User: The target is twitching motility protein PilG: MRLQRICLVDDARAMQTLANRVLVQQLGKELVVASNGFEALDVINTTEPDACFIDVDMPELNGLQLVSIIRANPKFEKMPIAMLSSAASIFDHQKGLIAGADRYLTKPFSKDSIEAALKEMEAMYE

The starting minibinder is: SEEEEEARIQKLIEWFDFYLEQLRKELLEEGMEPEEADPIVQSKREKFLKFIEKKRKKYKEEEQ

Backbone model:
């Protein structure tokens, strides 16, 4: 189990509840949560998570901007990041990869989709 | 301790400032003049520093 501490950046209570059910209750992971981009930087700096799931559509500091900030820090240059979107837009997917994200997932999530994403990100973890 | 928390805050500020420097370069490369770019960068920095002040206040309240 190489990825244990997972950070979720999403302000939606329903998504936070779902992530807790899947990642913590079903998969036995540790979940740290941030509800906006500034809070996310603080949480990431403080807890040094093994991987992040980041919502694309956030006010003020959106998910693409947040990924760019994360990648500007050499400590987190290789930390796996999956973007979360409510729409499967190929344009947003390409922007996410350019900003430095590793994966792009479409809502709603299932145990299977989150598990598959974690397995792919664990393959990248060194 | 208050010294350890301030050290963490300074690292966070350095992190965000590095990003702002990259943003400024991007704006200039897109043809924006410094007089247009600098207020945009400063506005983002001010919002971030307001978040930092909230963080400092919260830490002091927890330290009582």
């Amino acid at each position: 189990m190489r990825l244990q501490r997972i950070c979720l950046v999403d302000d939606a209570r329903a998504m936070q509840t779902l992530a807790n059910r899947v990642l913590v209750q079903q998969l036995g992971k540790e979940l740290v949560v941030a509800s906006n981009g500034f809070e996310a930087l603080d949480v990431i700096n403080t807890t040094e998570p093994d991987a992040c799931f980041i919502d694309v559509d956030m006010p003020e500091l959106n998910g693409l901007q947040l990924v760019s900030i994360i990648r500007a820090n050499p400590k987190f240059e290789k930390m796996p990041i999956a973007m979360l979107s409510s729409a499967a837009s190929i344009f947003d997917h390409q922007k996410g990869l350019i900003a430095g994200a590793d994966r792009y997932l479409t809502k709603p999530f299932s145990k299977d989709s989150i598990e598959a994403a974690l397995k792919e990100m664990e393959a990248m973890y060194e | 301790s208050e010294e350890e928390e301030e050290a963490r805050i300074q690292k966070l500020i350095e992190w965000f400032d590095f990003y702002l420097e990259q943003l400024r370069k991007e704006l200039l490369e897109e043809g924006m003049e410094p007089e247009e770019a600098d207020p945009i960068v400063q506005s983002k920095r001010e919002k971030f520093l307001k978040f930092i002040e909230k963080k400092r206040k919260k830490y002091k309240e927890e330290e009582q």

Reply: All structures here are computed, and each change in binding reflects how a prediction model scores that variant's interface, not a measurement.

User: What does Tyr19→Trp do in the binder's first helix?

Reply: Predicted affinity rises. Tyrosine rested against the target's Ile69; tryptophan also reaches Leu61, Gln65 and Ser68, hydrogen-bonding to the serine. Its larger ring probably covers this patch better. This variant becomes the current lead.

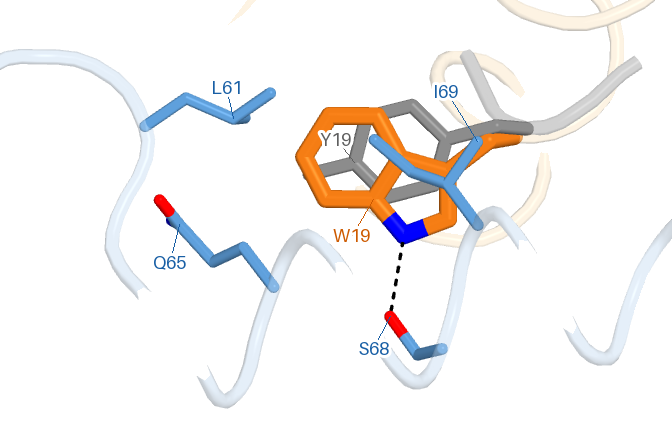
Tyr19→Trp beside Leu61, Gln65, Ser68 and Ile69, with the old side chain gray, the new orange and target residues blue. Each close-up shows one of several predicted models, with close polar atoms joined by dashes; the text counts only contacts that most of the models share.

User: What about Leu12→Tyr and Trp19→Tyr, with Lys47→Gln in the second helix?

Reply: Predicted affinity falls sharply. The model finds no reliable placement, so new contacts cannot explain why. The current lead keeps Leu12, which lies against PilG's Leu41, Asp42 and Asn45, along with Trp19 and Lys47.

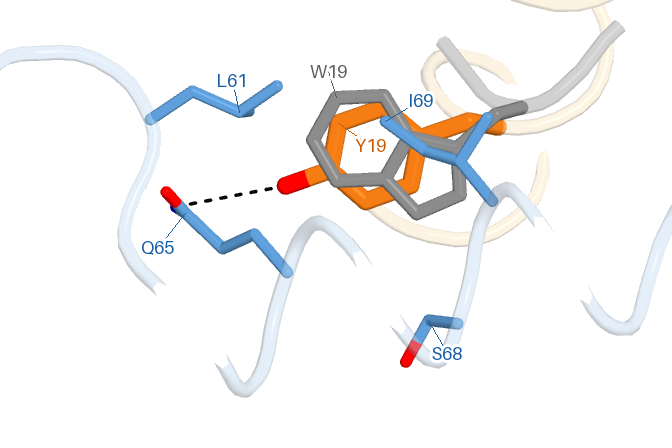
Trp19→Tyr with target Leu61, Gln65, Ser68 and Ile69.

User: And Glu26→Gln in the first helix, with Pro39→Ala and Lys44→Leu in the second?

Reply: This variant is superior by the score and becomes the current lead. Binder positions 26 and 39 make no lasting target contact. Lys44 hydrogen-bonded to PilG's Gln65 and Glu60 backbone, whereas leucine only grazes those residues and Phe38. The contacts don't explain the gain; replacing proline might steady the helix, but no mutation is tested alone.

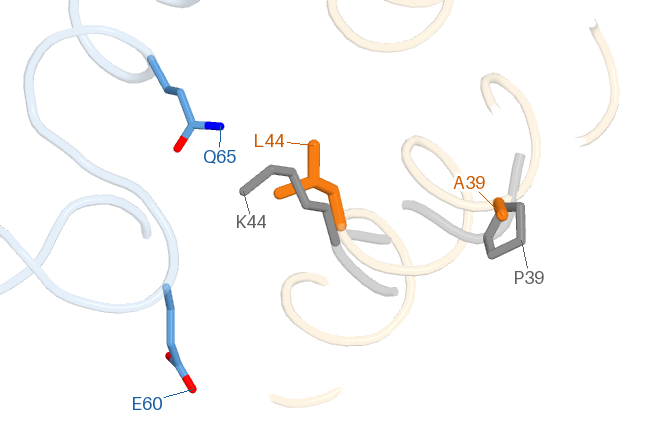
Lys44→Leu and Pro39→Ala with target Glu60 and Gln65.

User: How does Trp19→Phe fare?

Reply: Predicted affinity falls, so Trp19 stays. Phenylalanine still meets the target's Gln65, Ser68 and Ile69 but cannot hydrogen-bond to Ser68, suggesting that tryptophan's ring NH matters alongside its size.

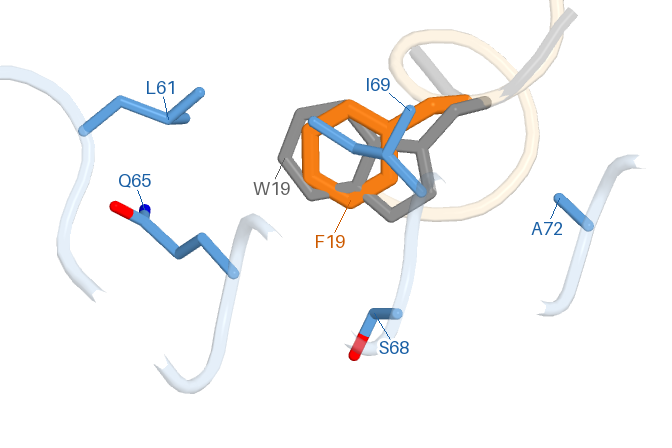
Trp19→Phe with target Leu61, Gln65, Ser68, Ile69 and Ala72.

User: What follows from Lys11→Asp and Leu23→Trp, both in the first helix?

Reply: Predicted affinity rises, and both enter the current lead. Position 11 brushes PilG's Asn45 before and after, while Trp23 just reaches Gln65, where leucine had no consistent contact. Such light contacts leave the cause unclear.

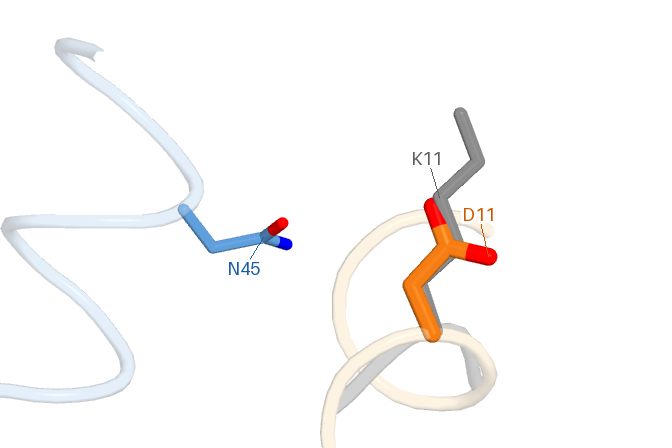
Lys11→Asp with target Asn45.

User: What about Lys47→Glu, Phe51→Tyr and Lys55→Asp along the second helix?

Reply: The variant is far inferior by the score and is dropped. Glu47 puts negative charge near the target's Glu60, and Asp55 replaces a salt bridge to Asp42 with another like-charge pairing. Repulsion plausibly outweighs the new hydrogen bond from Tyr51 and salt bridge from binder Arg8, both to Asp42.

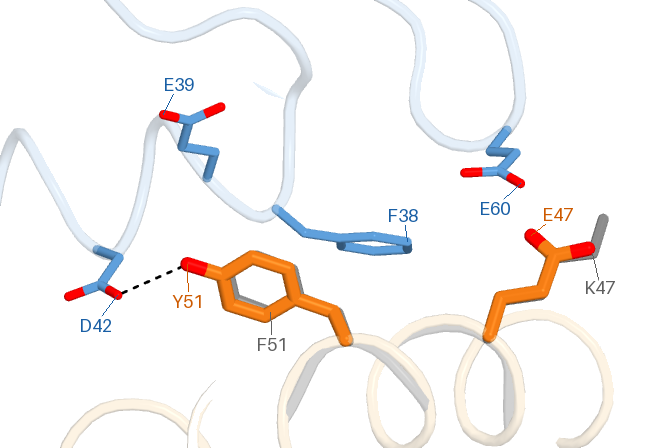
Phe51→Tyr and Lys47→Glu with target Phe38, Glu39, Asp42 and Glu60.

User: And Asp11→Leu, Leu12→Tyr and Phe51→Leu?

Reply: Predicted affinity drops steeply, and the current lead stands. No dependable pose emerges. Tyrosine may crowd Leu12's site, or leucine may cover less of PilG's Phe38, Glu39 and Asp42 than Phe51 did, but these effects can't be separated.

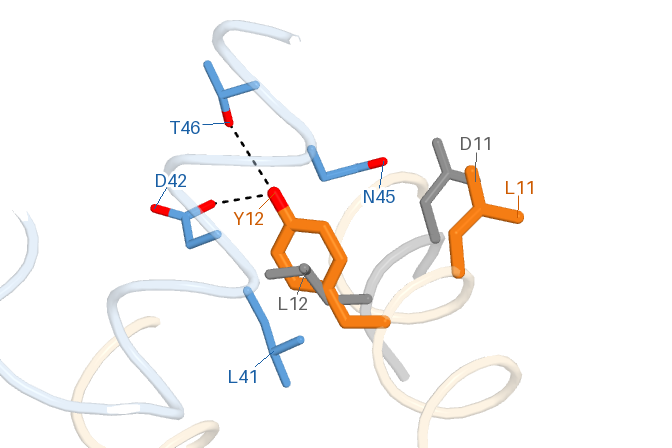
Leu12→Tyr and Asp11→Leu with target Leu41, Asp42, Asn45 and Thr46.

User: How do Phe48→Tyr and Phe51→Met do in the second helix?

Reply: They are much inferior by the score, and neither is kept. Tyr48 retains the target's Phe38 and adds Leu41, but Met51 holds only Phe38, losing Glu39 and Asp42. A flexible chain may substitute poorly for the flat ring, though Tyr48 could also contribute.

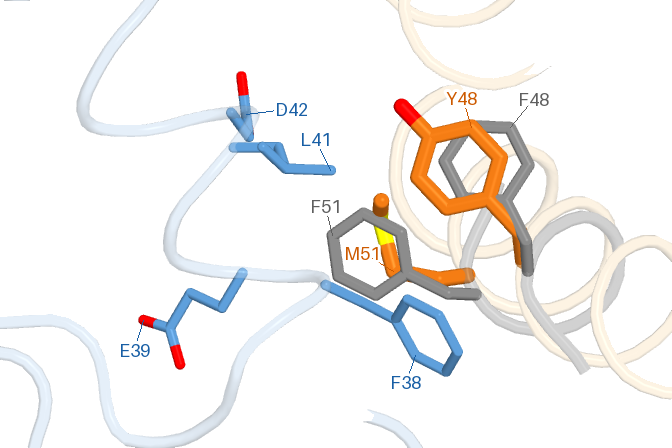
Phe51→Met and Phe48→Tyr with target Phe38, Glu39, Leu41 and Asp42.

User: What happens with Trp15→Asp in the first helix, plus Phe48→Lys?

Reply: Predicted affinity falls, so both are discarded. Trp15 nestled among PilG's Leu41, Asn45, Ile69, Ile70, Asn73 and Phe76, hydrogen-bonding to Ile69's backbone; aspartate merely skims Asn45. The binder shifts, loosening Leu12 and Phe16. Lys48 forms a salt bridge with Asp42 and Trp19 gains the target's Leu41, Ile44 and Asn73, perhaps cushioning the loss.

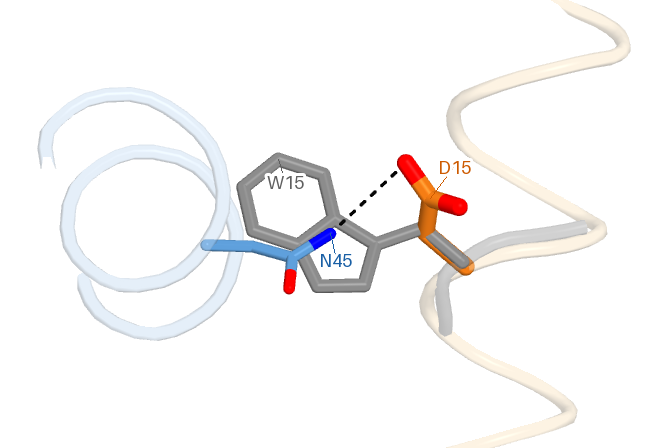
Trp15→Asp with target Asn45, the old binder laid onto the new pose.

User: And Leu12→Lys with Phe51→Gln?

Reply: Predicted affinity falls a long way, leaving the current lead in place. Lys12 only grazes the target's Asp42, while Gln51 keeps Phe38 but trades Glu39 and Asp42 for a hydrogen bond to Glu60. The binder moves, pulling Trp15 off Ile69 and Asn73, which suggests the original nonpolar pair helps hold it in position.

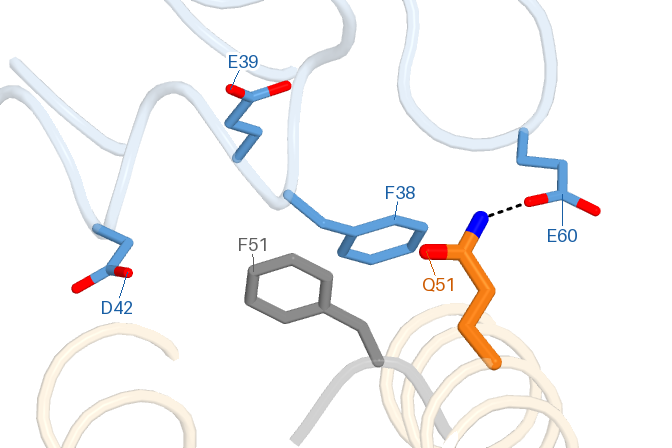
Phe51→Gln with target Phe38, Glu39, Asp42 and Glu60.

User: What about Leu12→Trp, Trp19→Glu and Lys55→Arg?

Reply: This variant is far inferior by the score and is set aside. Its placement is too uncertain to read contacts from. Arginine preserves the charge that paired with PilG's Asp42, so bulk at 12 or losing the ring at 19 seems the likelier cause.

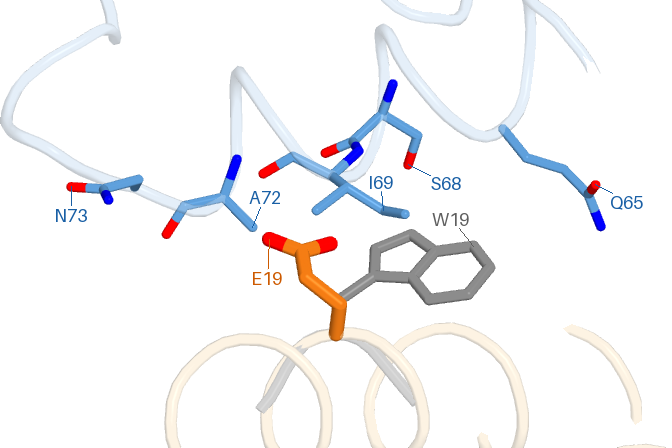
Trp19→Glu with target Gln65, Ser68, Ile69, Ala72 and Asn73, the variant laid onto the earlier design's pose.

User: What does Gln22→Ile do in the first helix?

Reply: Predicted affinity is essentially unchanged, and Gln22 stays. Either side chain only brushes the target's Ala72, so extra hydrophobicity probably has little to bury against. Binder Trp15 picks up PilG's Ile44 without evident benefit.

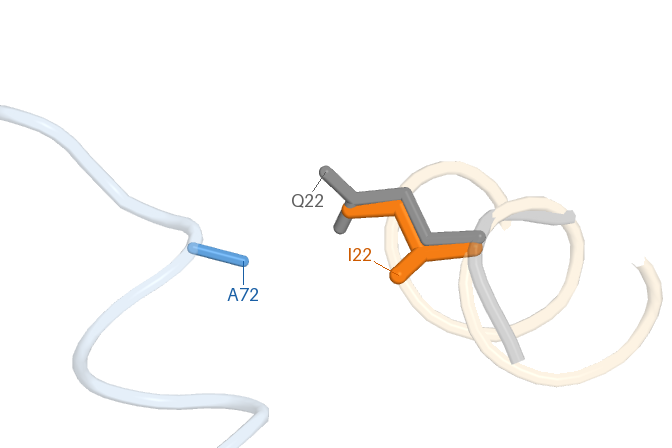
Gln22→Ile with target Ala72.

User: And Arg8→Ala in the first helix, with Phe51→Tyr and Lys55→Phe?

Reply: Predicted affinity falls heavily; none is carried forward. Position 8 has only glancing contacts either way. Tyr51 again hydrogen-bonds to the target's Asp42, while Phe55 rests against that acid without lysine's salt bridge. Losing the charge pair may be costly, but both variants containing Tyr51 also replace Lys55, so the blame is uncertain.

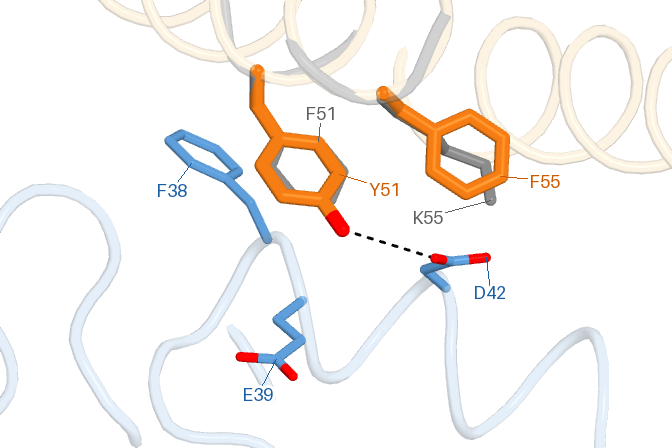
Phe51→Tyr and Lys55→Phe with target Phe38, Glu39 and Asp42.

User: How about Trp19→Leu, Phe48→Leu and Lys55→Glu?

Reply: By the score it is greatly inferior, and the current lead holds. No trustworthy pose is found. It removes rings that met PilG's Ile69 and Phe38 and makes Asp42's partner acidic, any of which could hurt.

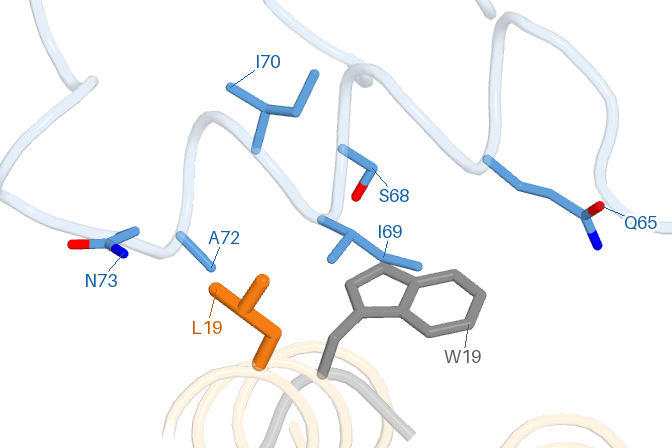
Trp19→Leu with target Gln65, Ser68, Ile69, Ile70, Ala72 and Asn73.

User: What comes of Phe16→Tyr, Phe18→Gln and Trp23→Phe in the first helix?

Reply: Predicted affinity drops markedly, so all are rejected. Tyr16 keeps the target's Phe38 and Ile69 but loses Leu61, Gln18 scarcely reaches the Ala72 that phenylalanine covered, and Phe23 loses the light touch on Gln65. Reduced nonpolar packing is a plausible shared cause.

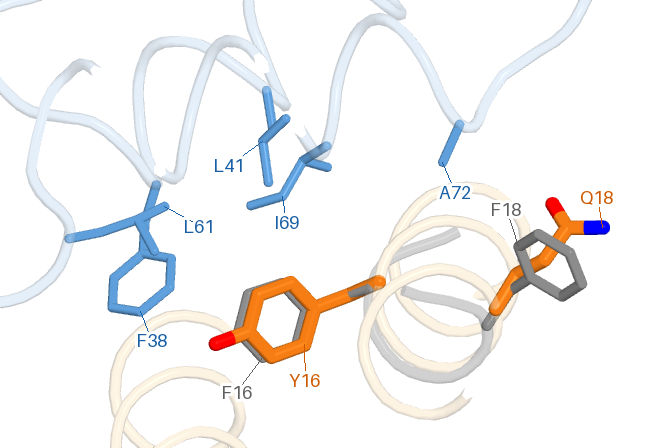
Phe16→Tyr and Phe18→Gln with target Phe38, Leu41, Leu61, Ile69 and Ala72.

User: And Trp15→Phe alone?

Reply: The variant is far inferior by the score, and Trp15 remains. Phenylalanine meets only PilG's Ala72 and Asn73, giving up Leu41, Asn45, Ile69, Ile70, Phe76 and the backbone hydrogen bond. Like aspartate, it apparently cannot fill tryptophan's site, even though it is aromatic.

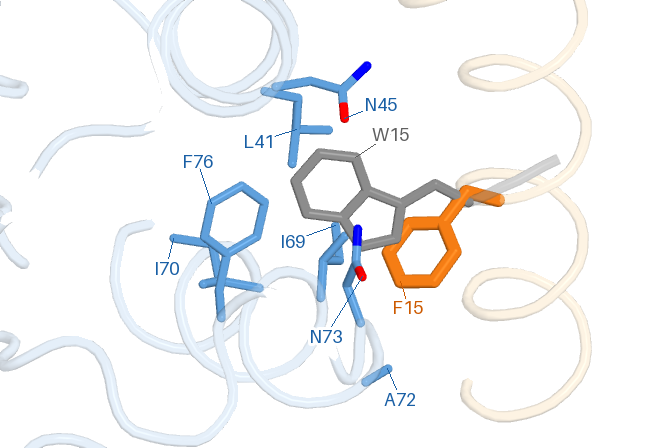
Trp15→Phe with target Leu41, Asn45, Ile69, Ile70, Ala72, Asn73 and Phe76.

User: What about Leu28→Ile in the first helix?

Reply: Predicted affinity holds about level, and Leu28 is retained. Neither side chain stays in contact with the target, which probably explains the indifference.

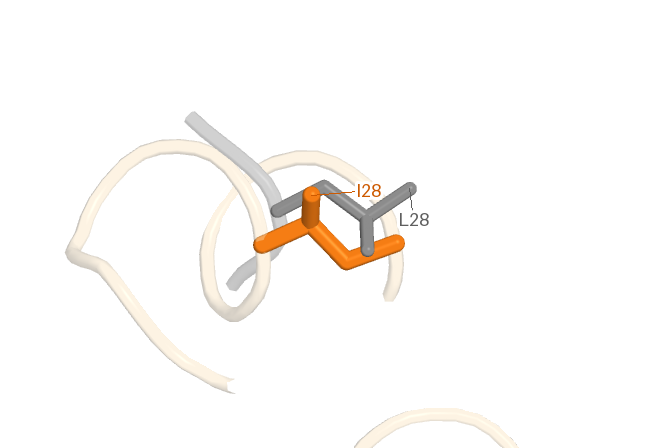
Leu28→Ile, with no target residue close enough to draw.

User: Which design is best overall?

Reply: The current lead, with Lys11→Asp, Tyr19→Trp, Leu23→Trp, Glu26→Gln, Pro39→Ala and Lys44→Leu. Its predicted affinity is far above the start's, and its interface is confidently modelled.

Its sequence is: SEEEEEARIQDLIEWFDFWLEQWRKQLLEEGMEPEEADAIVQSLREKFLKFIEKKRKKYKEEEQ

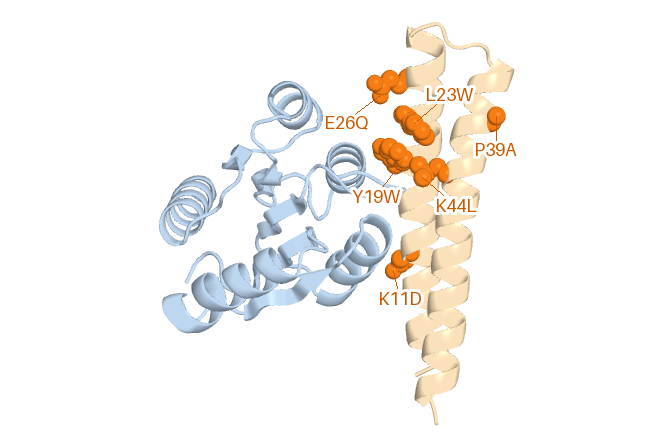
The final complex, with target pale blue, binder pale orange and side chains that differ from the start as orange spheres.

User: What does PilG want from a binder?

Reply: The predictions most clearly favor tryptophans at binder positions 15 and 19, each combining broad packing with a hydrogen bond, to the target's Ile69 backbone and Ser68 respectively. Phenylalanine is inferior by the score at both.

Evidence elsewhere comes from combined mutations and is less certain. It favors phenylalanines at 16, 48 and 51 around PilG's Phe38, joined by Leu44 in the final model, plus Phe18 over Ala72 and a medium-sized nonpolar Leu12 against Leu41. Lysines at 47 and 55 suit the acidic Glu60 and Asp42.

The predictions argue against acids facing those target residues, bulky or charged side chains at 12, and trading nonpolar packing for an isolated polar contact. The swaps at peripheral positions 22 and 28 make little difference.